The target is an HTH hxlR-type domain-containing protein from bacteria: MGMGENKLPQCGVERFLLLLDGPWATLLVRELLHGPRRFTELRETLAGISAHTLTHRLRRFEAHGLVTRTAYAETPPRVVYELTDLGRSLSDVLNAMNAWGETIPDDRLERL

The starting binder is an antibody Fv, numbered sequentially along each chain: VH: QVQLQESGPGLVKPSETLSLTCTVSGFSLKLYKIHWVRQAPGKGLEWLGVISSGGWTHYNTPFTSRLTISVDTSKNQFSLKLSSVTAADTAVYYCARERFDYLDHWGQGTLVTVSS VL: EIVLTQSPDFQSVTPKEKVTITCRASQSVYSNLHWYQQKPDQSPKLLIKHASNLASGIPSRFSGSGSGTDFTLTINSLEAEDAATYYCQQGLSYPFTFGQGTKLEIK

Structure prediction before any mutation:
């Protein structure tokens, strides 16, 4: 995209979507809200996510300051991902998404 | 229709391993995590750990060396093993289902007494 | 680890009166604070989720408020069946933690 500020969306929802689009992004945040995780642990919790998708999401989150990646000198090396303060501030957004989703009756979802 | 039921021996000797099973029904294991929580007689609730259907676990810090939680999805069963028990491990043990970040359904609990 | 401190530990109350129980977190938990009711010889029962949202089937005399570090559970007209121990629980991060409990008895 372009370099100037006038190319960035002004709408907060659009700004959110630049960081957190698709179902895996918010589910990844949900898992990391509960504490630091290794790559393989995230794959075990987020059933069905591919390694390529998870790598891409974590790389983007790190680049945008939502997640930190820490490598511990162990044998084998242990790499851990953790939300930053900015990432943790998404907690109430996820709470609102959950509250709204819980109001949707099963039959509405089955018709999709 | 959501049901969780704990089972296991009610009496365990000191230094042995406490072993419990939580059998669940009425929901898809893929969508939920299961927690273990215990309550010593007359005391408050103590969180032990959590497991996902894929086998990922997190244990409360005091229990990391003694606690193992596992799942057998083919049997809709979750297991807890706590090694090297003492009288301090006497408690009612609950399994509970996590919905988002709260525990919306609890088993009835099973009392385990550690006594010589 | 996030420590939750409830107040009071114990309260003996008269029916029909208003009861207030507090829960203070050692760091912000945003709105990820939940309340449970436990009657004698029963398992805990979800009462309030996310600080203020009543769980299904919970009477409207129960309400919750707060965010961040300070949370309140209110029973607006105590009934005899409300004699129980009440626990707060934070759901922000593992390990999940509970307050030490508040026992309510009826005078």
């Amino acid at each position: 995209m372009g370099m100037g500020e006038n190319k960035l969306p002004q709408c907060g929802v659009e700004r959110f979507l630049l960081l957190l689009d698709g179902p895996w992004a918010t589910l990844l945040v949900r898992e990391l809200l509960h504490g630091p995780r290794r790559f393989t642990e995230l794959r075990e919790t987020l059933a069905g996510i591919s390694a390529h998708t998870l790598t891409h999401r974590l790389r983007r989150f790190e680049a945008h300051g939502l997640v930190t990646r820490t490598a511990y000198a162990e044998t084998p090396p242990r790499v851990v991902y953790e939300l930053t303060d900015l990432g943790r501030s998404l907690s109430d957004v996820l709470n609102a998404m959950n509250a709204w989703g819980e109001t949707i009756p099963d039959d509405r979802l089955e018709r999709l | 229709q959501v049901q969780l039921q704990e089972s296991g021996p009610g009496l365990v000797k000191p230094s042995e391993t406490l072993s419990l099973t939580c059998t669940v029904s009425g929901f898809s294991l893929k969508l939920y995590k299961i927690h273990w929580v215990r309550q010593a007689p007359g005391k408050g609730l103590e969180w032990l750990g959590v497991i996902s259907s894929g086998g990922w676990t997190h244990y409360n810090t005091p229990f990391t060396s003694r606690l193992t939680i596992s799942v057998d999805t083919s049997k809709n069963q979750f297991s807890l093993k706590l090694s090297s028990v003492t009288a301090a491990d006497t408690a009612v043990y609950y399994c509970a289902r996590e919905r988002f970040d709260y525990l919306d359904h609890w088993g009835q609990g099973t009392l385990v007494t550690v006594s010589s | 680890e996030i420590v939750l401190t409830q107040s009071p530990d114990f309260q003996s109350v008269t029916p029909k009166e208003k009861v207030t129980i507090t829960c203070r977190a050692s760091q912000s938990v945003y709105s990820n604070l939940h309340w449970y009711q436990q009657k004698p010889d029963q398992s805990p029962k979800l009462l309030i989720k996310h600080a203020s949202n009543l769980a299904s089937g919970i009477p409207s005399r129960f309400s919750g408020s707060g965010s961040g570090t300070d949370f309140t559970l209110t029973i607006n007209s105590l009934e005899a069946e409300d004699a129980a121990t009440y626990y707060c629980q934070q759901g922000l991060s593992y390990p999940f933690t509970f307050g030490q409990g508040t026992k309510l008895e009826i005078k």

The site is mostly helical. Target H34 sits against the third light-chain loop, the target helix carrying S91, D92, N95 and E102 offers polar partners, and target R37 and E41 meet the second heavy-chain loop. All structures and binding effects here are computed predictions, not measurements. Each design is compared with the baseline, the best design so far.

## Design 1: heavy-chain D101H, light-chain L92N

Heavy-chain D101 grazes target H34 and N95, while light-chain L92 makes a backbone hydrogen bond to H34. With D101H and L92N, predicted binding is weaker. No reliable pose emerges, so the contacts cannot explain why.

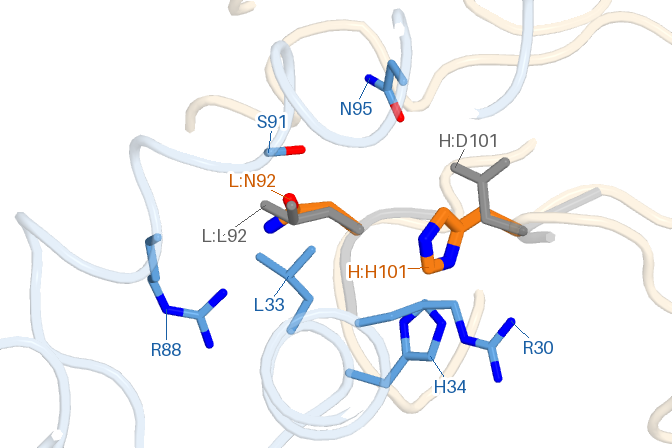
Heavy-chain D101H and light-chain L92N overlaid on the baseline pose, with old side chains gray, new ones orange, and target residues, including H34 and N95, blue. The close-ups each come from a single predicted structure, whose polar contacts are dashed; the discussion ignores those that don't recur across predictions.

## Design 2: heavy-chain K33N and R99Y

Heavy-chain K33 and R99 form salt bridges with target E31 and E102, respectively. K33N with R99Y brings a large predicted loss. The pose is uncertain, but removing two positive charges opposite acidic residues is a plausible cause.

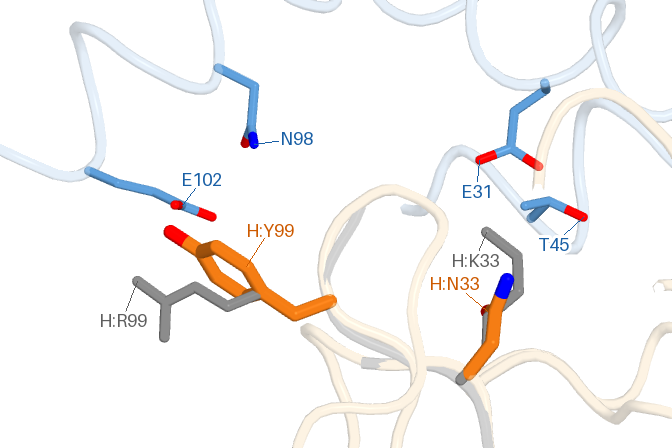
Heavy-chain K33N and R99Y overlaid on the baseline pose, near target E31 and E102.

## Design 3: light-chain G91E and Y94F

Light-chain G91 and Y94 both make backbone hydrogen bonds to target H34, and Y94 also rests against it. G91E with Y94F is predicted to destabilize the complex greatly. The antibody has no clear placement; perhaps glutamate crowds a space that suits glycine.

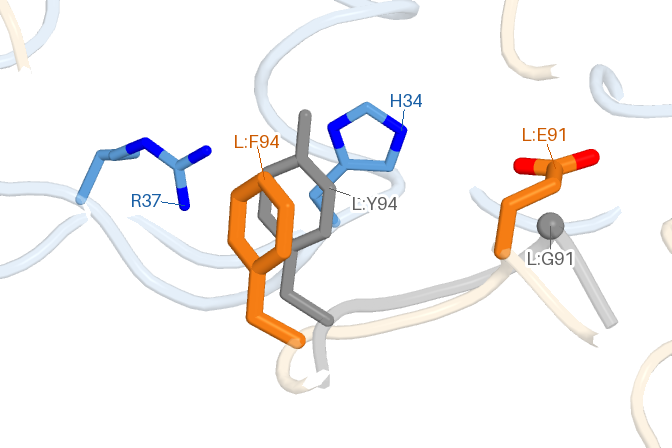
Light-chain G91E and Y94F beside target H34 and R37.

## Design 4: light-chain Y30N

Y30N replaces a light-chain ring lying against target R88, S89 and S91. Predicted binding is essentially unchanged, and the baseline stays. Asparagine only brushes target R88, S91 and D92, suggesting that the ring's packing is dispensable.

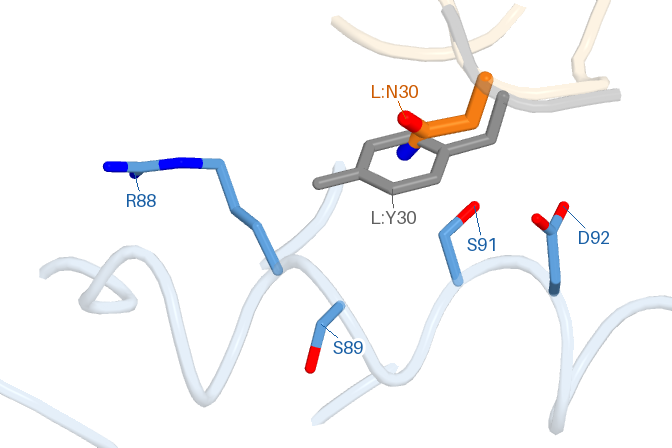
Light-chain Y30N with target R88, S89, S91 and D92.

## Design 5: light-chain S93L

Light-chain S93 sits against target H34. S93L gives a predicted gain and joins the baseline. Leucine keeps that contact, probably offering the histidine ring more nonpolar surface, and heavy-chain W56 picks up packing against target E44.

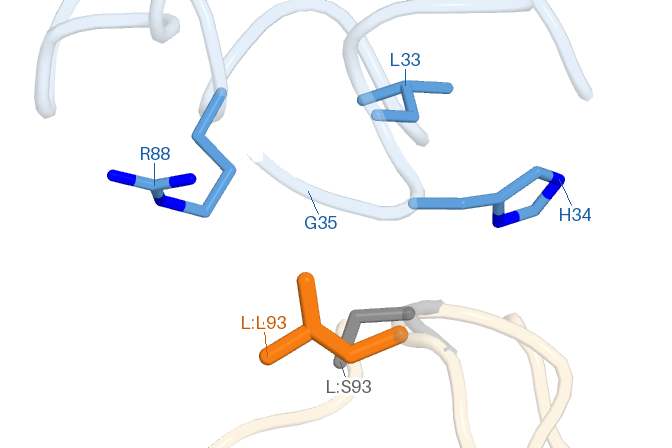
Light-chain S93L near target L33, H34 and G35.

## Design 6: heavy-chain G54D, light-chain Y30H

Heavy-chain G54 skims target E44, and light-chain Y30 covers target R88, S89 and S91. Predicted binding is much weaker with G54D and Y30H. There is no dependable pose. Since light-chain position 30 tolerates asparagine, suspicion leans toward placing aspartate near the negative E44.

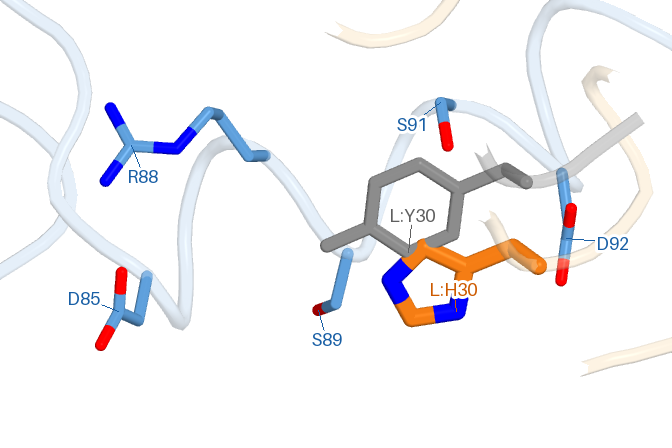
Light-chain Y30H near target R88, S89 and S91.

## Design 7: heavy-chain S52A and E98D

Heavy-chain S52 lightly touches target E44 and T45, while heavy-chain E98 has no steady target partner. Together, S52A and E98D are predicted to stabilize the complex, and both carry forward. Alanine makes the same faint contacts and aspartate still has no lasting one, so the contacts leave this gain unexplained.

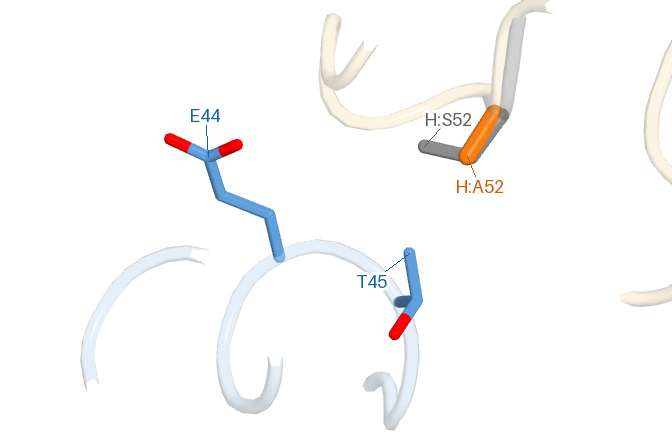
Heavy-chain S52A beside target E44 and T45.

## Design 8: light-chain S31R and G91S

Light-chain S31 hydrogen-bonds to target D92 and N95, and light-chain G91 has its backbone bond to target H34. S31R with G91S produces a large predicted loss.

Backbone bonds survive at both positions, but arginine leans on D92 without serine's side-chain bonds to D92 and N95. Losing those may outweigh new contacts from heavy-chain A52 to target T45 and heavy-chain D101 to H34, though G91S could also contribute.

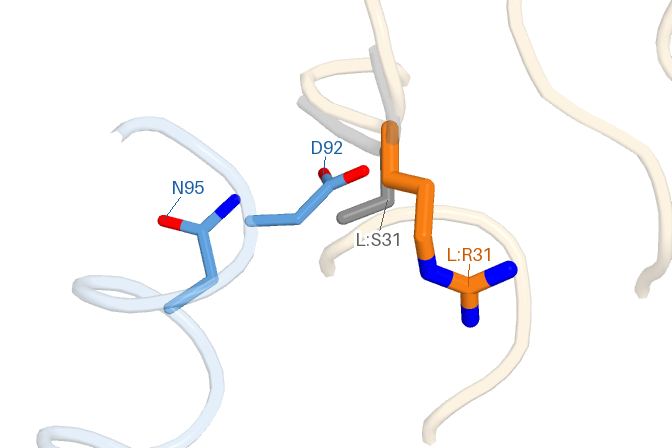
Light-chain S31R with target D92 and N95.

## Design 9: heavy-chain D101N

D101N removes the charge from a heavy-chain residue that just reaches target H34. It is predicted to destabilize the complex. Asparagine hydrogen-bonds to H34 and light-chain N32 gains a bond to target S91, but light-chain G91 loses its backbone bond to H34. The negative charge may matter more than the added bonds.

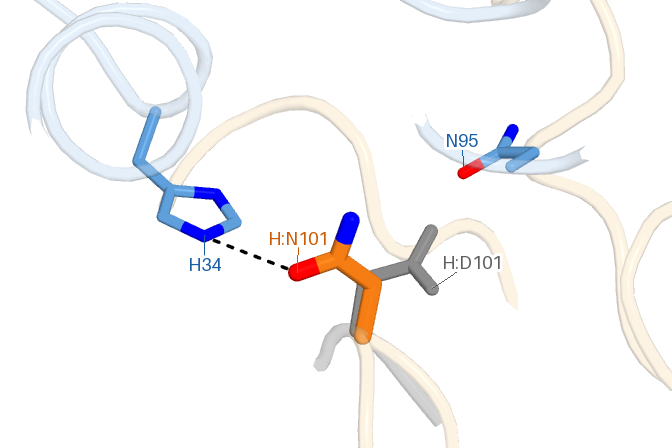
Heavy-chain D101N near target H34 and N95.

## Design 10: heavy-chain Y32A and W56F

Heavy-chain Y32 has no persistent target contact, whereas heavy-chain W56 lies across target R37, E41, E44 and T45. With Y32A and W56F, predicted binding is stronger, making this the baseline.

Phenylalanine covers the same residues. Heavy-chain L31 and A52 now pack against target L46 and T45, respectively, although heavy-chain K33 nears the like-charged target R30. Heavy-chain R99 loses its bridge to target E102, heavy-chain F100 its packing against target N95, and light-chain G91 its bond to target H34. The smaller side chains may let the antibody settle differently, but neither mutation can be credited alone.

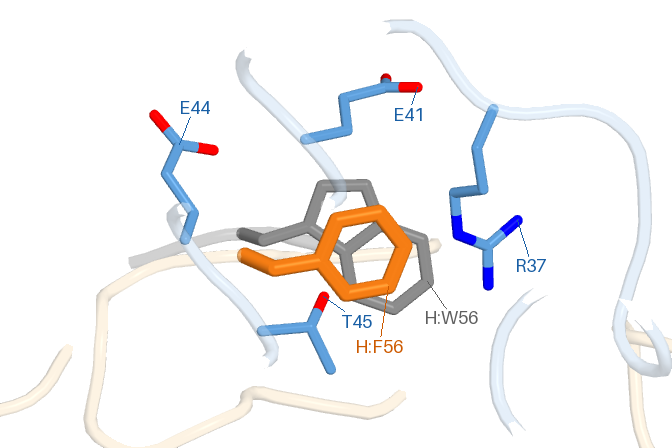
Heavy-chain W56F with target R37, E41, E44 and T45.

## Design 11: heavy-chain F56K, light-chain Y30D

F56K and Y30D put charges in place of the heavy-chain ring on target R37, E41, E44 and T45 and the light-chain ring on target R88 and S91. The predicted loss is large. No trustworthy pose results, but the patch facing heavy-chain position 56 may prefer a flat ring to a flexible cation, despite its glutamates.

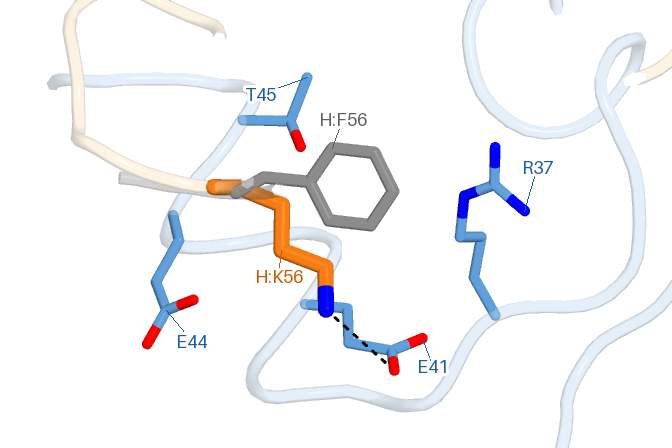
Heavy-chain F56K with target R37, E41, E44 and T45.

## Design 12: heavy-chain D101L, light-chain Y94L

Heavy-chain D101 now forms a salt bridge with target R30 and a hydrogen bond with target H34. Light-chain Y94 bonds to the H34 backbone and packs against target H34 and R37. With D101L and Y94L, predicted binding is far weaker. The pose is unresolved, though leucine's inability to replace aspartate's polar interactions is a likely factor.

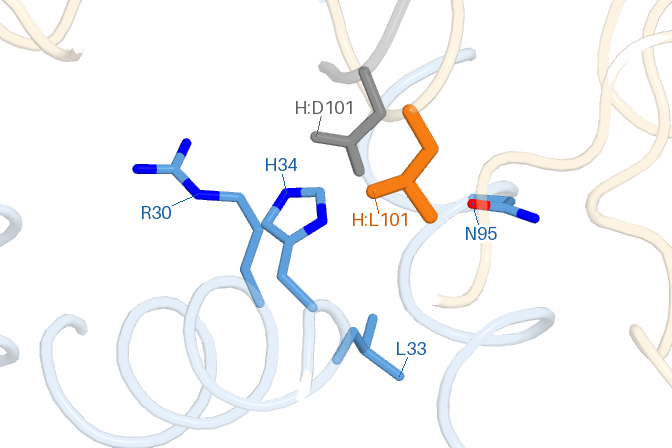
Heavy-chain D101L near target R30 and H34.

## Design 13: heavy-chain A52L and Y102R

Heavy-chain A52 nestles against target T45, and heavy-chain Y102 hydrogen-bonds to target E102. A52L with Y102R is predicted to destabilize the complex severely.

Leucine still meets T45, arginine forms a salt bridge with E102, and heavy-chain S53 and H58 add hydrogen bonds. However, heavy-chain F56 loses target R37 and T45, and heavy-chain D98 loses a salt bridge that it makes to target R30 in the baseline. The new side chains may displace more valuable contacts than they create.

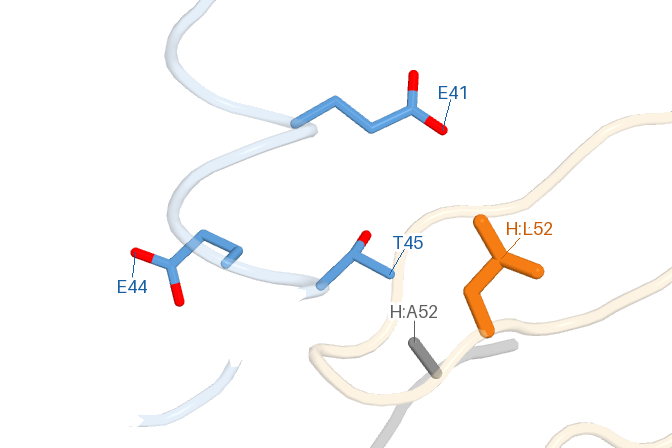
Heavy-chain A52L beside target E41, E44 and T45.

## Design 14: heavy-chain G54H, light-chain H50W

Heavy-chain G54 grazes target E44 and A47, while light-chain H50 packs against and hydrogen-bonds to target N95. G54H plus H50W gives a large predicted loss. Both add bulk, so crowding is plausible, but there is no firm pose to check.

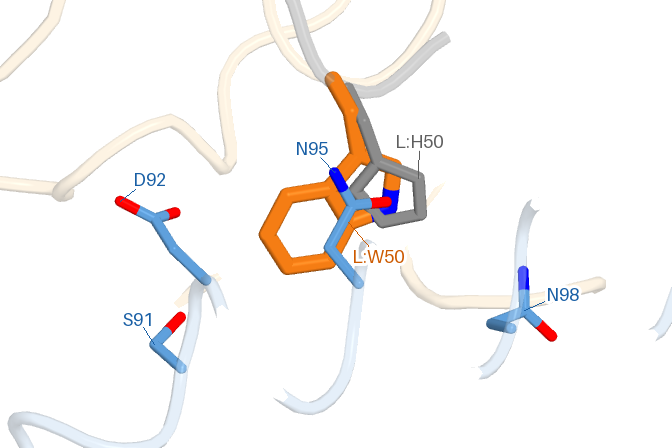
Light-chain H50W near target D92, N95 and N98.

## Design 15: heavy-chain L31Y

L31Y swaps out the heavy-chain leucine resting on target L46. Predicted binding is weaker. Tyrosine meets target A47 instead, which probably makes a poorer hydrophobic match than leucine against leucine.

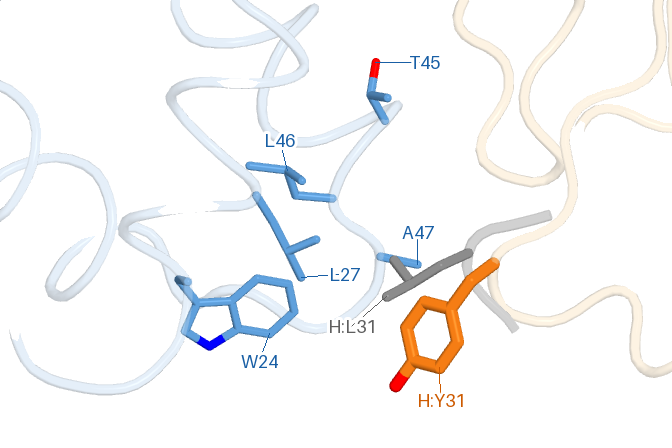
Heavy-chain L31Y near target L46 and A47.

## Design 16: light-chain S31H

S31H changes the light-chain serine that hydrogen-bonds to target D92 and N95. The result is a predicted loss. Histidine touches and bonds to D92, but the backbone bond and the link to N95 disappear. As with arginine, a larger side chain seems unable to serve both partners.

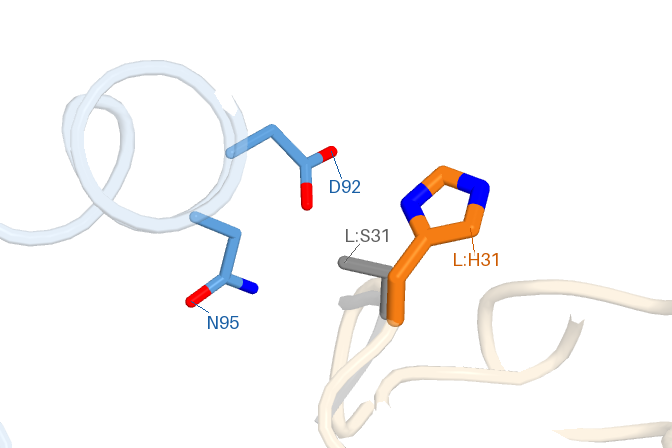
Light-chain S31H with target D92 and N95.

## Design 17: light-chain Y94L

Here Y94L alone replaces the light-chain tyrosine against target H34 and R37. Predicted binding holds about level, and the baseline keeps tyrosine. Leucine gives up R37 but retains the packing and backbone bond with H34, apparently the important part. This points to heavy-chain D101L as the main liability in design 12.

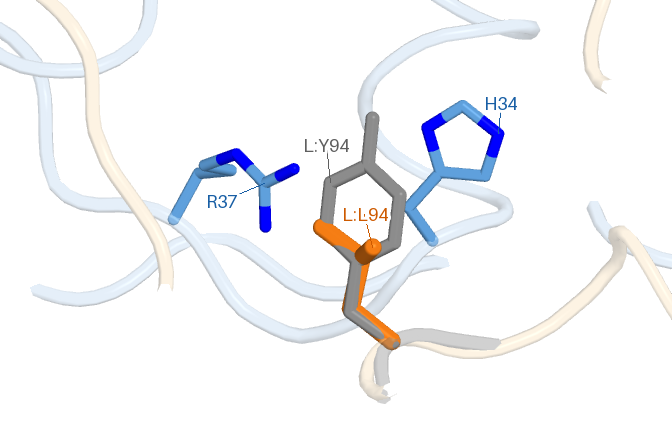
Light-chain Y94L beside target H34 and R37.

## Design 18: heavy-chain F56Y, light-chain L93Y

Heavy-chain F56 spans target R37, E41, E44 and T45, and light-chain L93 presses on target H34. F56Y with L93Y leaves predicted binding about the same, so neither is kept.

Heavy-chain Y56 preserves the packing and adds a hydrogen bond to R37. Light-chain Y93 only skims target L33, H34 and R88, and light-chain Y94 loses R37. These effects may cancel.

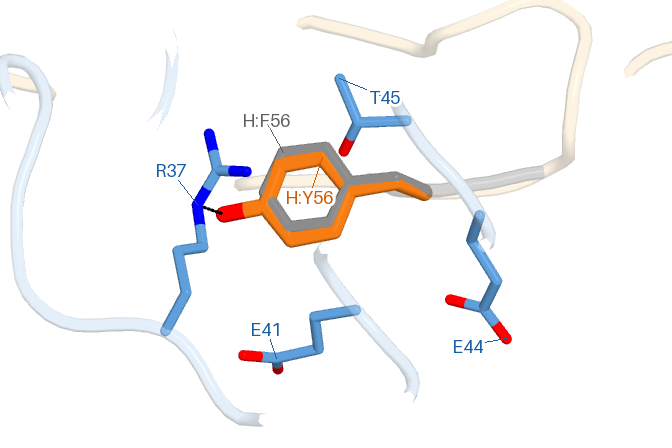
Heavy-chain F56Y with target R37, E41, E44 and T45.

## What the predictions favor

Design 10 is the overall best, with far stronger predicted binding than the start. It carries heavy-chain Y32A, S52A, W56F and E98D, plus light-chain S93L.

Its sequence is: VH: QVQLQESGPGLVKPSETLSLTCTVSGFSLKLAKIHWVRQAPGKGLEWLGVIASGGFTHYNTPFTSRLTISVDTSKNQFSLKLSSVTAADTAVYYCARDRFDYLDHWGQGTLVTVSS VL: EIVLTQSPDFQSVTPKEKVTITCRASQSVYSNLHWYQQKPDQSPKLLIKHASNLASGIPSRFSGSGSGTDFTLTINSLEAEDAATYYCQQGLLYPFTFGQGTKLEIK

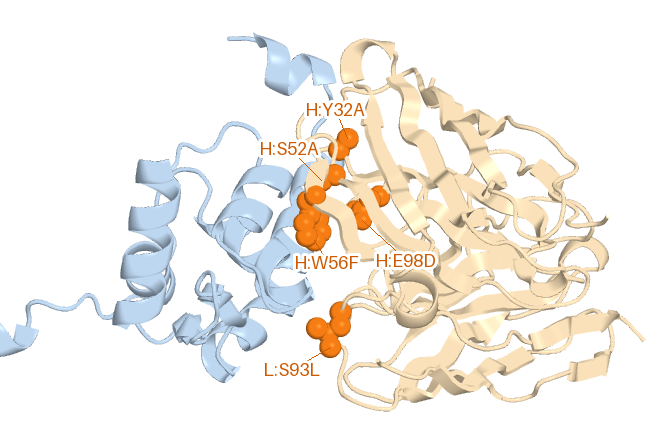
The final complex, with the target pale blue, the binder pale orange and side chains that differ from the start as orange spheres.

The predictions favor surrounding target H34 with nonpolar side chains at light-chain positions 93, 94 and 96, with leucine or tyrosine acceptable at 94. Charges pair up too: heavy-chain D98 and D101 with target R30, heavy-chain K33 with target E31, and light-chain K49 with target E102.

Along target S91, D92 and N95, the preferred partners are compact hydrogen bonders: light-chain S31, N32 and H50. Heavy-chain F100 and Y102 meet the same helix. Elsewhere on the heavy chain, the best model has an aromatic ring at 56, a small residue at 52 and leucine at 31.

The predictions argue against neutralizing heavy-chain D101 or enlarging light-chain S31. Replacing heavy-chain G54 or light-chain G91 also looks risky, though that evidence comes only from paired mutations. Above all, avoid adding a hydrogen bond or salt bridge at the expense of the contacts around it.